# Side-chain substitutions in a minibinder against PCu(A)C

The target was the copper chaperone PCu(A)C from a Gammaproteobacteria bacterium.

Target sequence: MKSRNLIITSFFLVLFSLNQASAGEHITIHNAWLREAPPAIKVMAGYLQIENTSDKALILISAESSEFERIEFHLSTTKDGIARMQQQDEIVIAPNTTFTFKPGSYHLMLFNNTVPMREGKSTSIKLNFDSGDTHEFDAIVKKSDSNNAHQHHNHH

Starting binder sequence: EEEEINLAEVVAMIEEFFGVTINIEDVEFERLPDGSYILKVVIELPDPDGNTTYYKYNLTVKVTKNEKGRIVLEFKLELIEDDDQ

Every structure and outcome described here was computed, and none was measured in an assay.

## F75M

With F75M, the predicted interaction with the target was strongly favoured over that of the starting design. In the binder's fourth strand, both phenylalanine and methionine lay against target A83 and formed a backbone hydrogen bond with it. The contacts therefore did not explain the gain, although the pose shifted, and the flexible methionine may have fitted where a rigid ring was awkward. This mutant became the current lead.

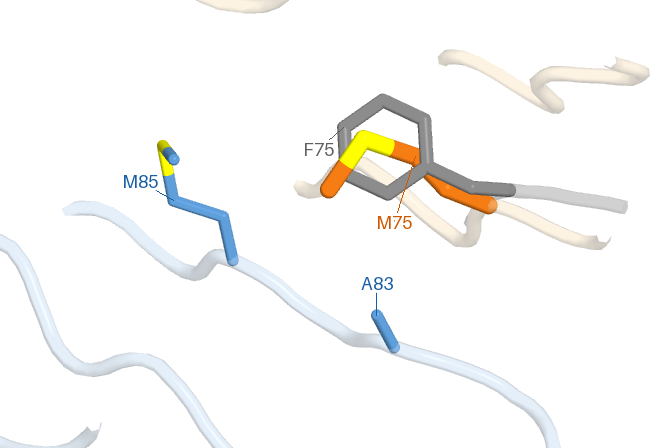
F75M beside target A83 and M85, with the old side chain in gray, the new one in orange and target residues in blue. Only one of the repeated predictions is pictured each time, with dashes for its possible hydrogen bonds; only those that persist from model to model count as bonds in the text.

## M13F/E16I

The affinity of M13F/E16I was estimated to be far lower than that of the current lead. In the binder's first helix, M13 had touched target H74 and F111, whereas F13 met M85 and M109 in a shifted pose. I16 kept the glutamate's contacts with target V43, M44 and A45 and added M109, but could not form its salt bridge to R35. Either the lost charge pair or the bulkier ring could have been responsible.

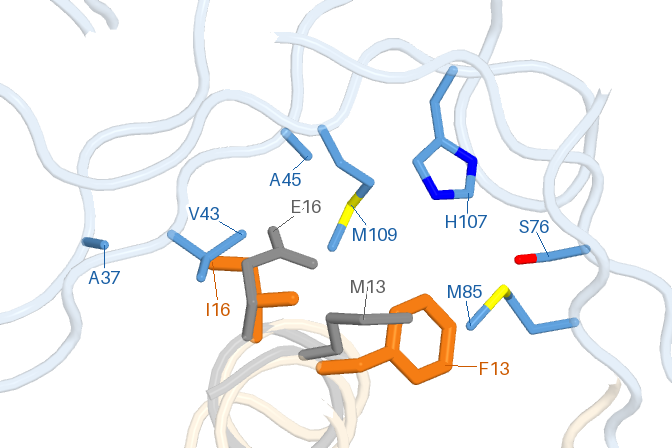
M13F/E16I among target residues including V43, A45, M85 and M109.

## V63I

Where V63I was made, predicted affinity was essentially preserved. Neither residue at this position in the binder's third strand made lasting contact with the target, which probably explained why an extra methylene group mattered so little. The substitution was not retained.

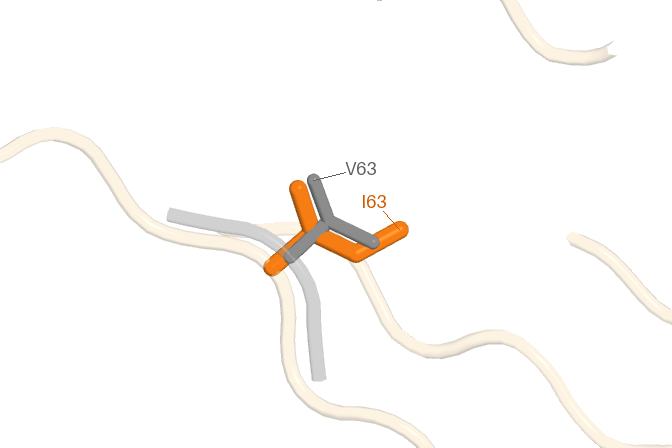
V63I, with no target residue near enough to be drawn.

## E9K/A12Q

For E9K/A12Q, computed affinity stayed about level with the current lead. In the first helix, E9 had formed a salt bridge with target R70. K9 placed a like charge near that arginine, but paired with target E72, hydrogen-bonded to Q87 and stayed against F111. Q12 kept the alanine's contact with target V43, reached F111 and hydrogen-bonded to N112.

As the pose shifted, binder E16 gained target M109, while binder M13 and L73 lost target F111 and M85, respectively. Gains and losses may have cancelled, and the lead was unchanged.

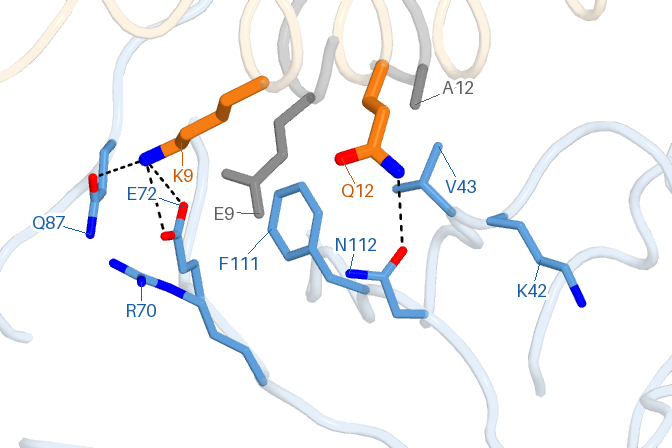
E9K/A12Q with target V43, R70, E72, Q87, F111 and N112.

## E16S/F17S

As a result of E16S/F17S, predicted affinity decreased sharply, and the complex could not be modelled with confidence. In the current lead, binder E16 paired with target R35 and lay along V43, M44 and A45, while binder F17 covered target A83 and M85. Two small polar serines presumably left this surface of the helix unable to reach its partners, although their separate effects were unknown.

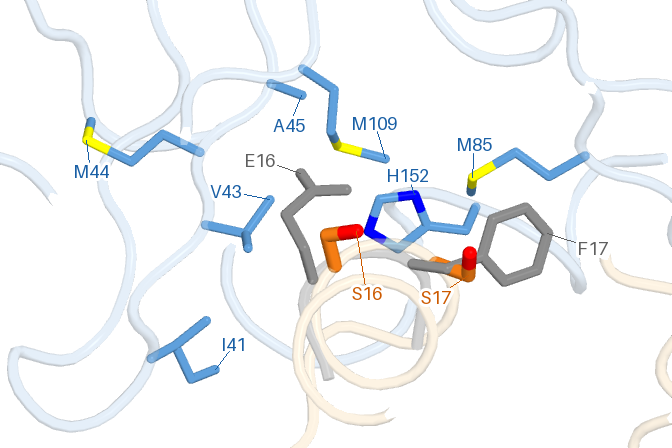
E16S/F17S laid onto the lead's pose, near target V43, M44, A45 and M85.

## L73F/E74A

The sequence containing L73F/E74A was predicted to bind much more loosely. In the fourth strand, F73 preserved the leucine's backbone hydrogen bond and side-chain contact with target M85. A74 still touched target R84 but lacked the glutamate's salt bridge to it, and binder V72 lost that arginine as the pose moved. The missing charge was a plausible cause, as was a poorly fitting ring at position 73.

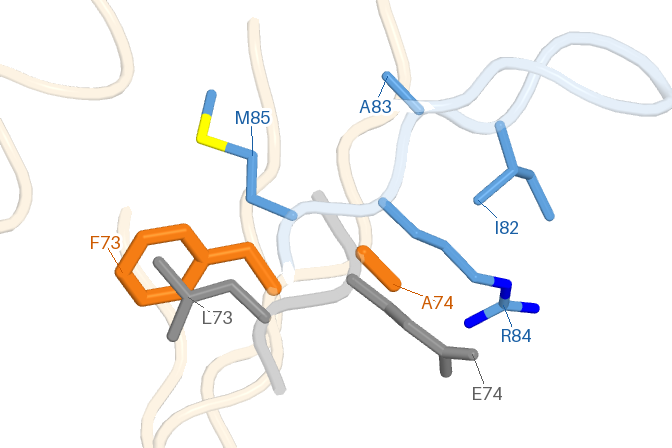
L73F/E74A opposite target I82, A83, R84 and M85.

## E9D/L73A

Under E9D/L73A, the modelled interaction was strongly disfavoured. Binder D9 retained the salt bridge to target R70 and the contact with F111. A73 kept the backbone hydrogen bond to target M85 but lost the leucine's side-chain contact, and binder E16 parted from target V43 and M44 in the altered pose. Reduced nonpolar packing seemed the likelier explanation, though neither substitution was tested alone.

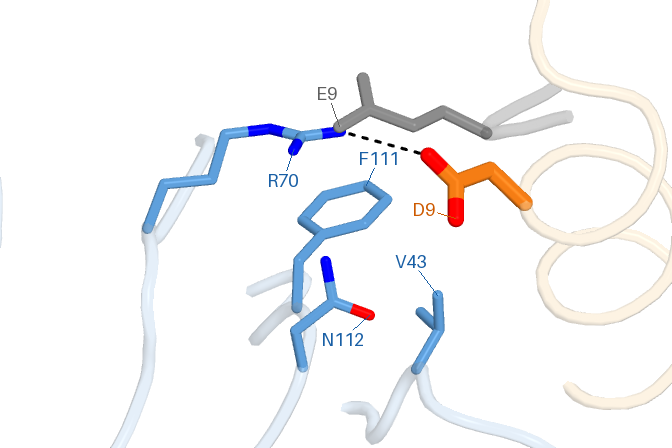
The E9D substitution near target V43, R70, F111 and N112.

## F17G/L73E

The estimated affinity of F17G/L73E was far below that of the current lead, and no reliable binding geometry emerged. Binder F17 and L73 had both rested against target M85, one from the helix and the other from the strand, and F17 had also touched A83. Removing one side chain and charging the other probably dismantled this shared hydrophobic contact. Glycine may also have weakened the helix.

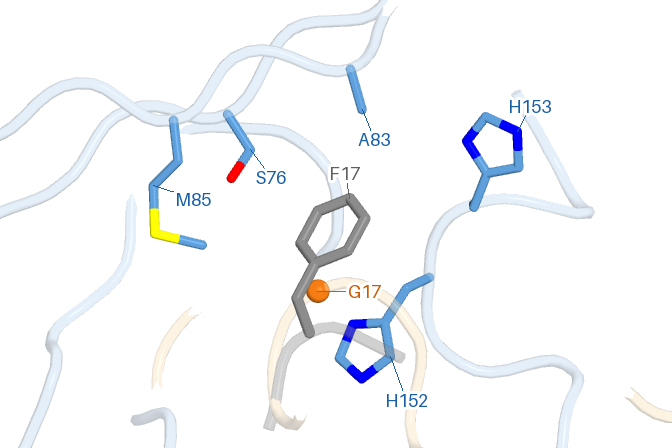
F17G laid onto the lead's pose, near target S76, A83 and M85.

## V20L/N66W

With V20L/N66W, predicted affinity dropped steeply, and the binder could not be placed on the target with confidence. V20, in a binder loop, had only grazed target I41, and N66, in the third strand, had only brushed target Q86. Such marginal contacts did not account for the result. The larger side chains might have crowded the interface edge or disturbed the binder's own fold.

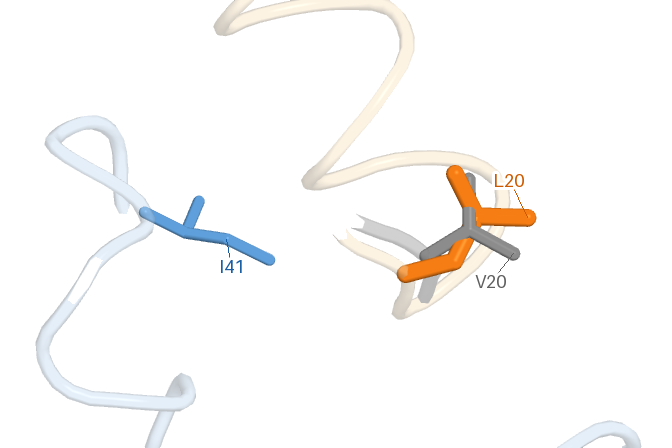
V20L laid onto the lead's pose, beside target I41.

## E9F/L73Y

For E9F/L73Y, computed affinity fell well below that of the current lead. Binder F9 remained against target F111 but gave up the salt bridge to target R70. Y73 kept both the backbone bond and the side-chain contact with target M85, although the pose changed. This echoed L73F/E74A and hinted that a ring suited position 73 less well than leucine, but each of these mutants had also lost a salt bridge.

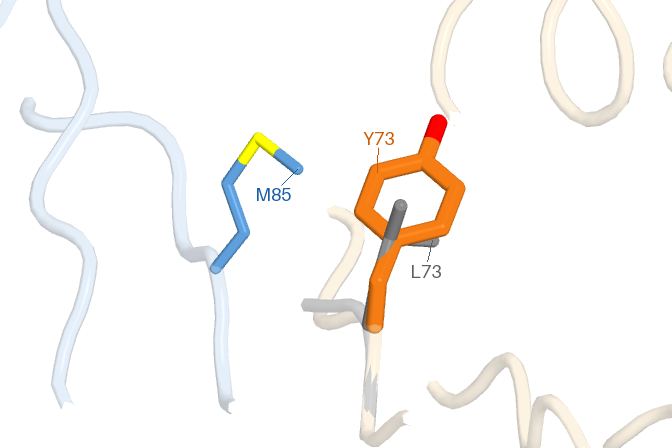
The L73Y substitution beside target M85.

## E9K/M75F

Following E9K/M75F, predicted affinity decreased greatly. Binder K9 again sat near the like charge of target R70, paired with E72 and touched F111. The restored F75 kept the interactions with target A83 and also reached M85. However, the pose shifted, and binder M13, E16 and L73 lost target F111, M44 and M85, respectively.

Because E9K had been tolerated alongside A12Q, and F75M alone had helped greatly, phenylalanine was the likelier cause. Its added contact may have come at the expense of packing elsewhere.

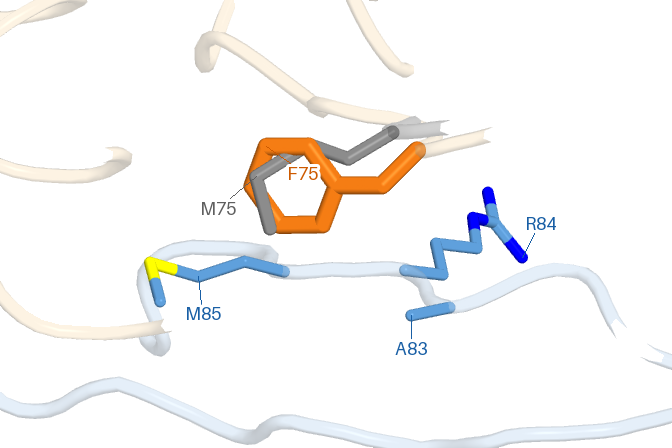
The M75F substitution with target A83, R84 and M85.

## E74A/M75S

The E74A/M75S sequence was modelled as binding far less tightly. Binder A74 lost the salt bridge to target R84 and only skimmed I82, A83 and R84. S75 kept the backbone pairing with target A83, but replaced the methionine's nonpolar contact with a further hydrogen bond to that backbone. The pose moved, and binder E15 left target I41. The new bond evidently could not make up for the combined losses.

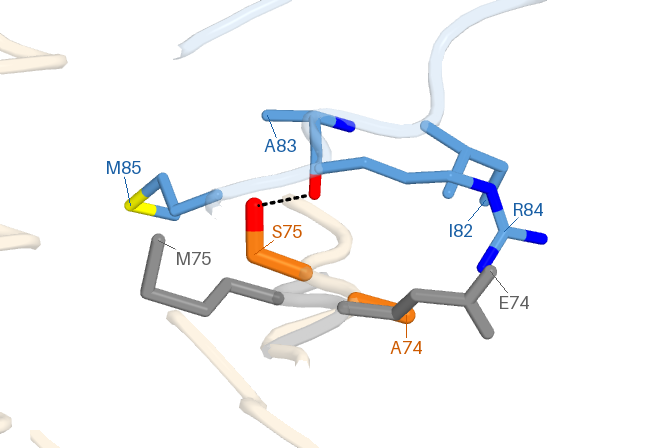
E74A/M75S opposite target I82, A83, R84 and M85.

## M75Y

M75Y strongly disfavoured the predicted interaction, leaving no dependable model of the complex. Binder M75 had fitted against target A83 while hydrogen-bonding to it through the backbone. Together with the phenylalanine results, this single substitution suggested that the site accommodated a slender, flexible chain better than an aromatic ring.

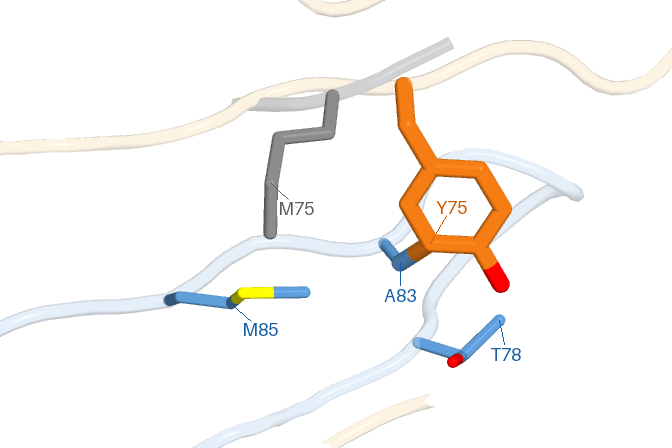
M75Y near target T78, A83 and M85.

## F17M

The affinity of F17M was estimated to be lower than that of the current lead. Binder F17 had touched target A83 and M85, whereas M17 touched S76 and A83. In the shifted pose, binder R70 gained a hydrogen bond to target Q87 and binder M75 met target R84. Meanwhile, binder E16 lost target V43 and M44, and binder V72 lost target R84. Unlike position 75, this site appeared to benefit from a broad ring, perhaps because it held the helix against M85.

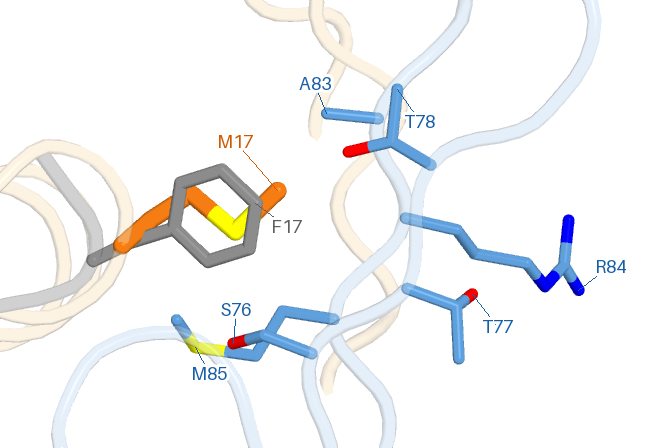
F17M with the previous binder laid onto the new pose, near target S76, A83, R84 and M85.

## A12G

With A12G, computed affinity was roughly maintained. Binder A12 had rested against target V43, while glycine made only glancing contact with I41 and V43. The pose adjusted: binder E9 hydrogen-bonded to target N112, binder F17 reached target S76, and binder E16 traded target V43 and M44 for a hydrogen bond to Y47. The methyl group thus seemed dispensable, but the mutant was not carried forward.

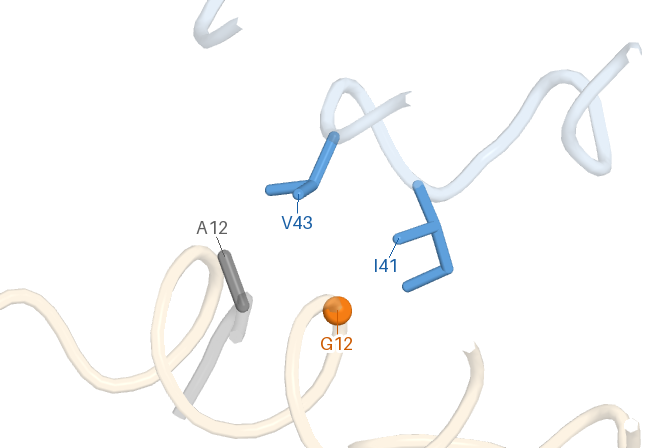
A12G beside target I41 and V43.

## E28T/E74D

For E28T/E74D, predicted affinity rose relative to the current lead. Position 28, in the binder's first strand, had no persistent target contact before or after. Binder D74 kept the glutamate's contact and salt bridge with target R84 and also touched I82. The shorter acid may have fitted more snugly against the target strand, though an indirect contribution from T28 could not be excluded. Both substitutions entered the lead.

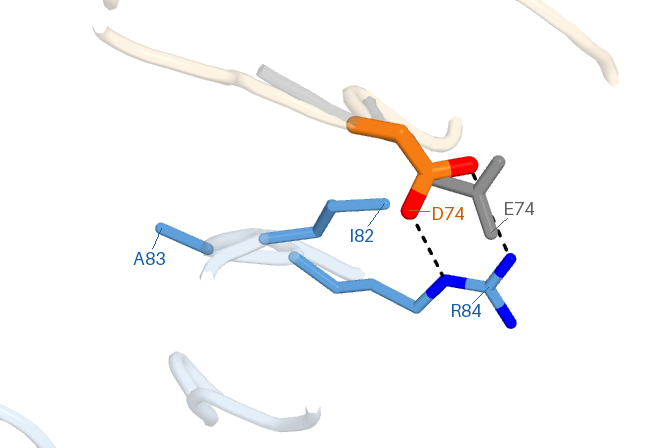
The E74D substitution with target I82, A83 and R84.

## R70L/V72I

As a result of R70L/V72I, predicted affinity increased over the lead carrying F75M/E28T/E74D. In the binder's fourth strand, L70 gave up the arginine's salt bridge to target D89, but still touched Q87 and D89 and added Q88. I72, like valine, lay against target R84 and Q86. Between them, binder I71 gained side-chain contact and a further hydrogen bond with target Q87. Closer pairing of the strands may have outweighed the lost charge pair, and both substitutions were kept.

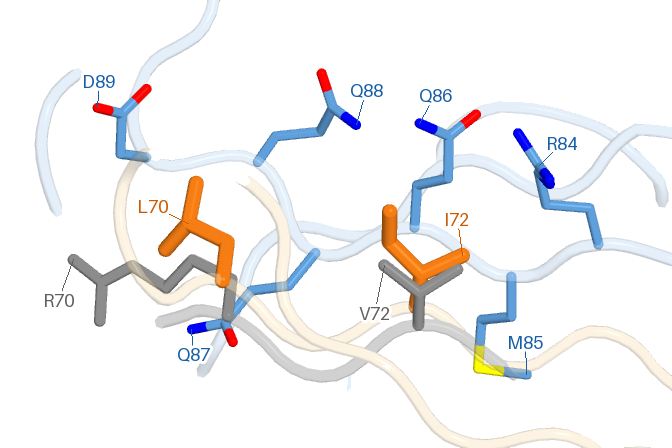
R70L/V72I along target R84, M85, Q86, Q87, Q88 and D89.

## The resulting design

The best design overall carried E28T/R70L/V72I/E74D/F75M. Its interface was modelled with confidence, and its predicted binding was far stronger than that of the starting design.

Final binder sequence: EEEEINLAEVVAMIEEFFGVTINIEDVTFERLPDGSYILKVVIELPDPDGNTTYYKYNLTVKVTKNEKGLIILDMKLELIEDDDQ

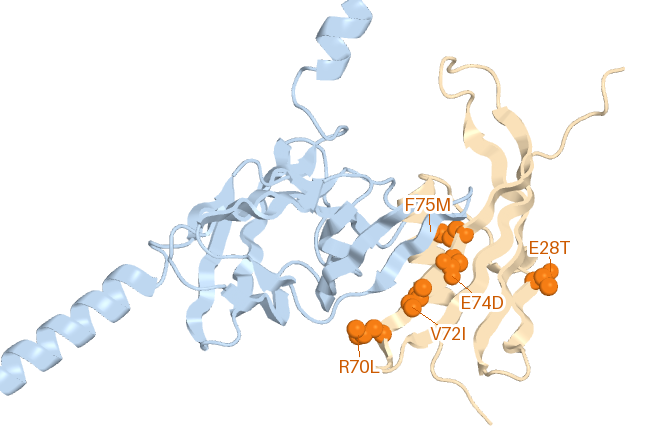
The final complex, with the target in pale blue, the binder in pale orange and the side chains that differ from the start as orange spheres.

## What the predictions favoured

The predictions favoured a binder strand paired with the target's, through backbone hydrogen bonds from binder positions 71, 73 and 75 to target Q87, M85 and A83. Methionine was the clearest preference, outperforming phenylalanine and tyrosine at position 75. Leucine at 73 and an acid at 74, facing target R84, were also supported, although only by paired substitutions. Leucine at 70 and isoleucine at 72 were favoured together, and binder K68 supplied a salt bridge to target D89 in the final model.

On the binder helix, phenylalanine was preferred at 17, against target A83 and M85. The best design also retained M13 against target M109 and F111, and E16 paired with target R35, though neither was varied alone. Position 12 tolerated glycine, and also glutamine when accompanied by lysine at 9.

The predictions argued against aromatic rings at 75 and against replacing the ring at 17. Less directly, they disfavoured small, charged or aromatic residues at 73, loss of the acids at 16 and 74, and joint enlargement of positions 20 and 66. Overall, they favoured well-fitted nonpolar side chains around target A83 and M85, flanked by acids facing the target's arginines.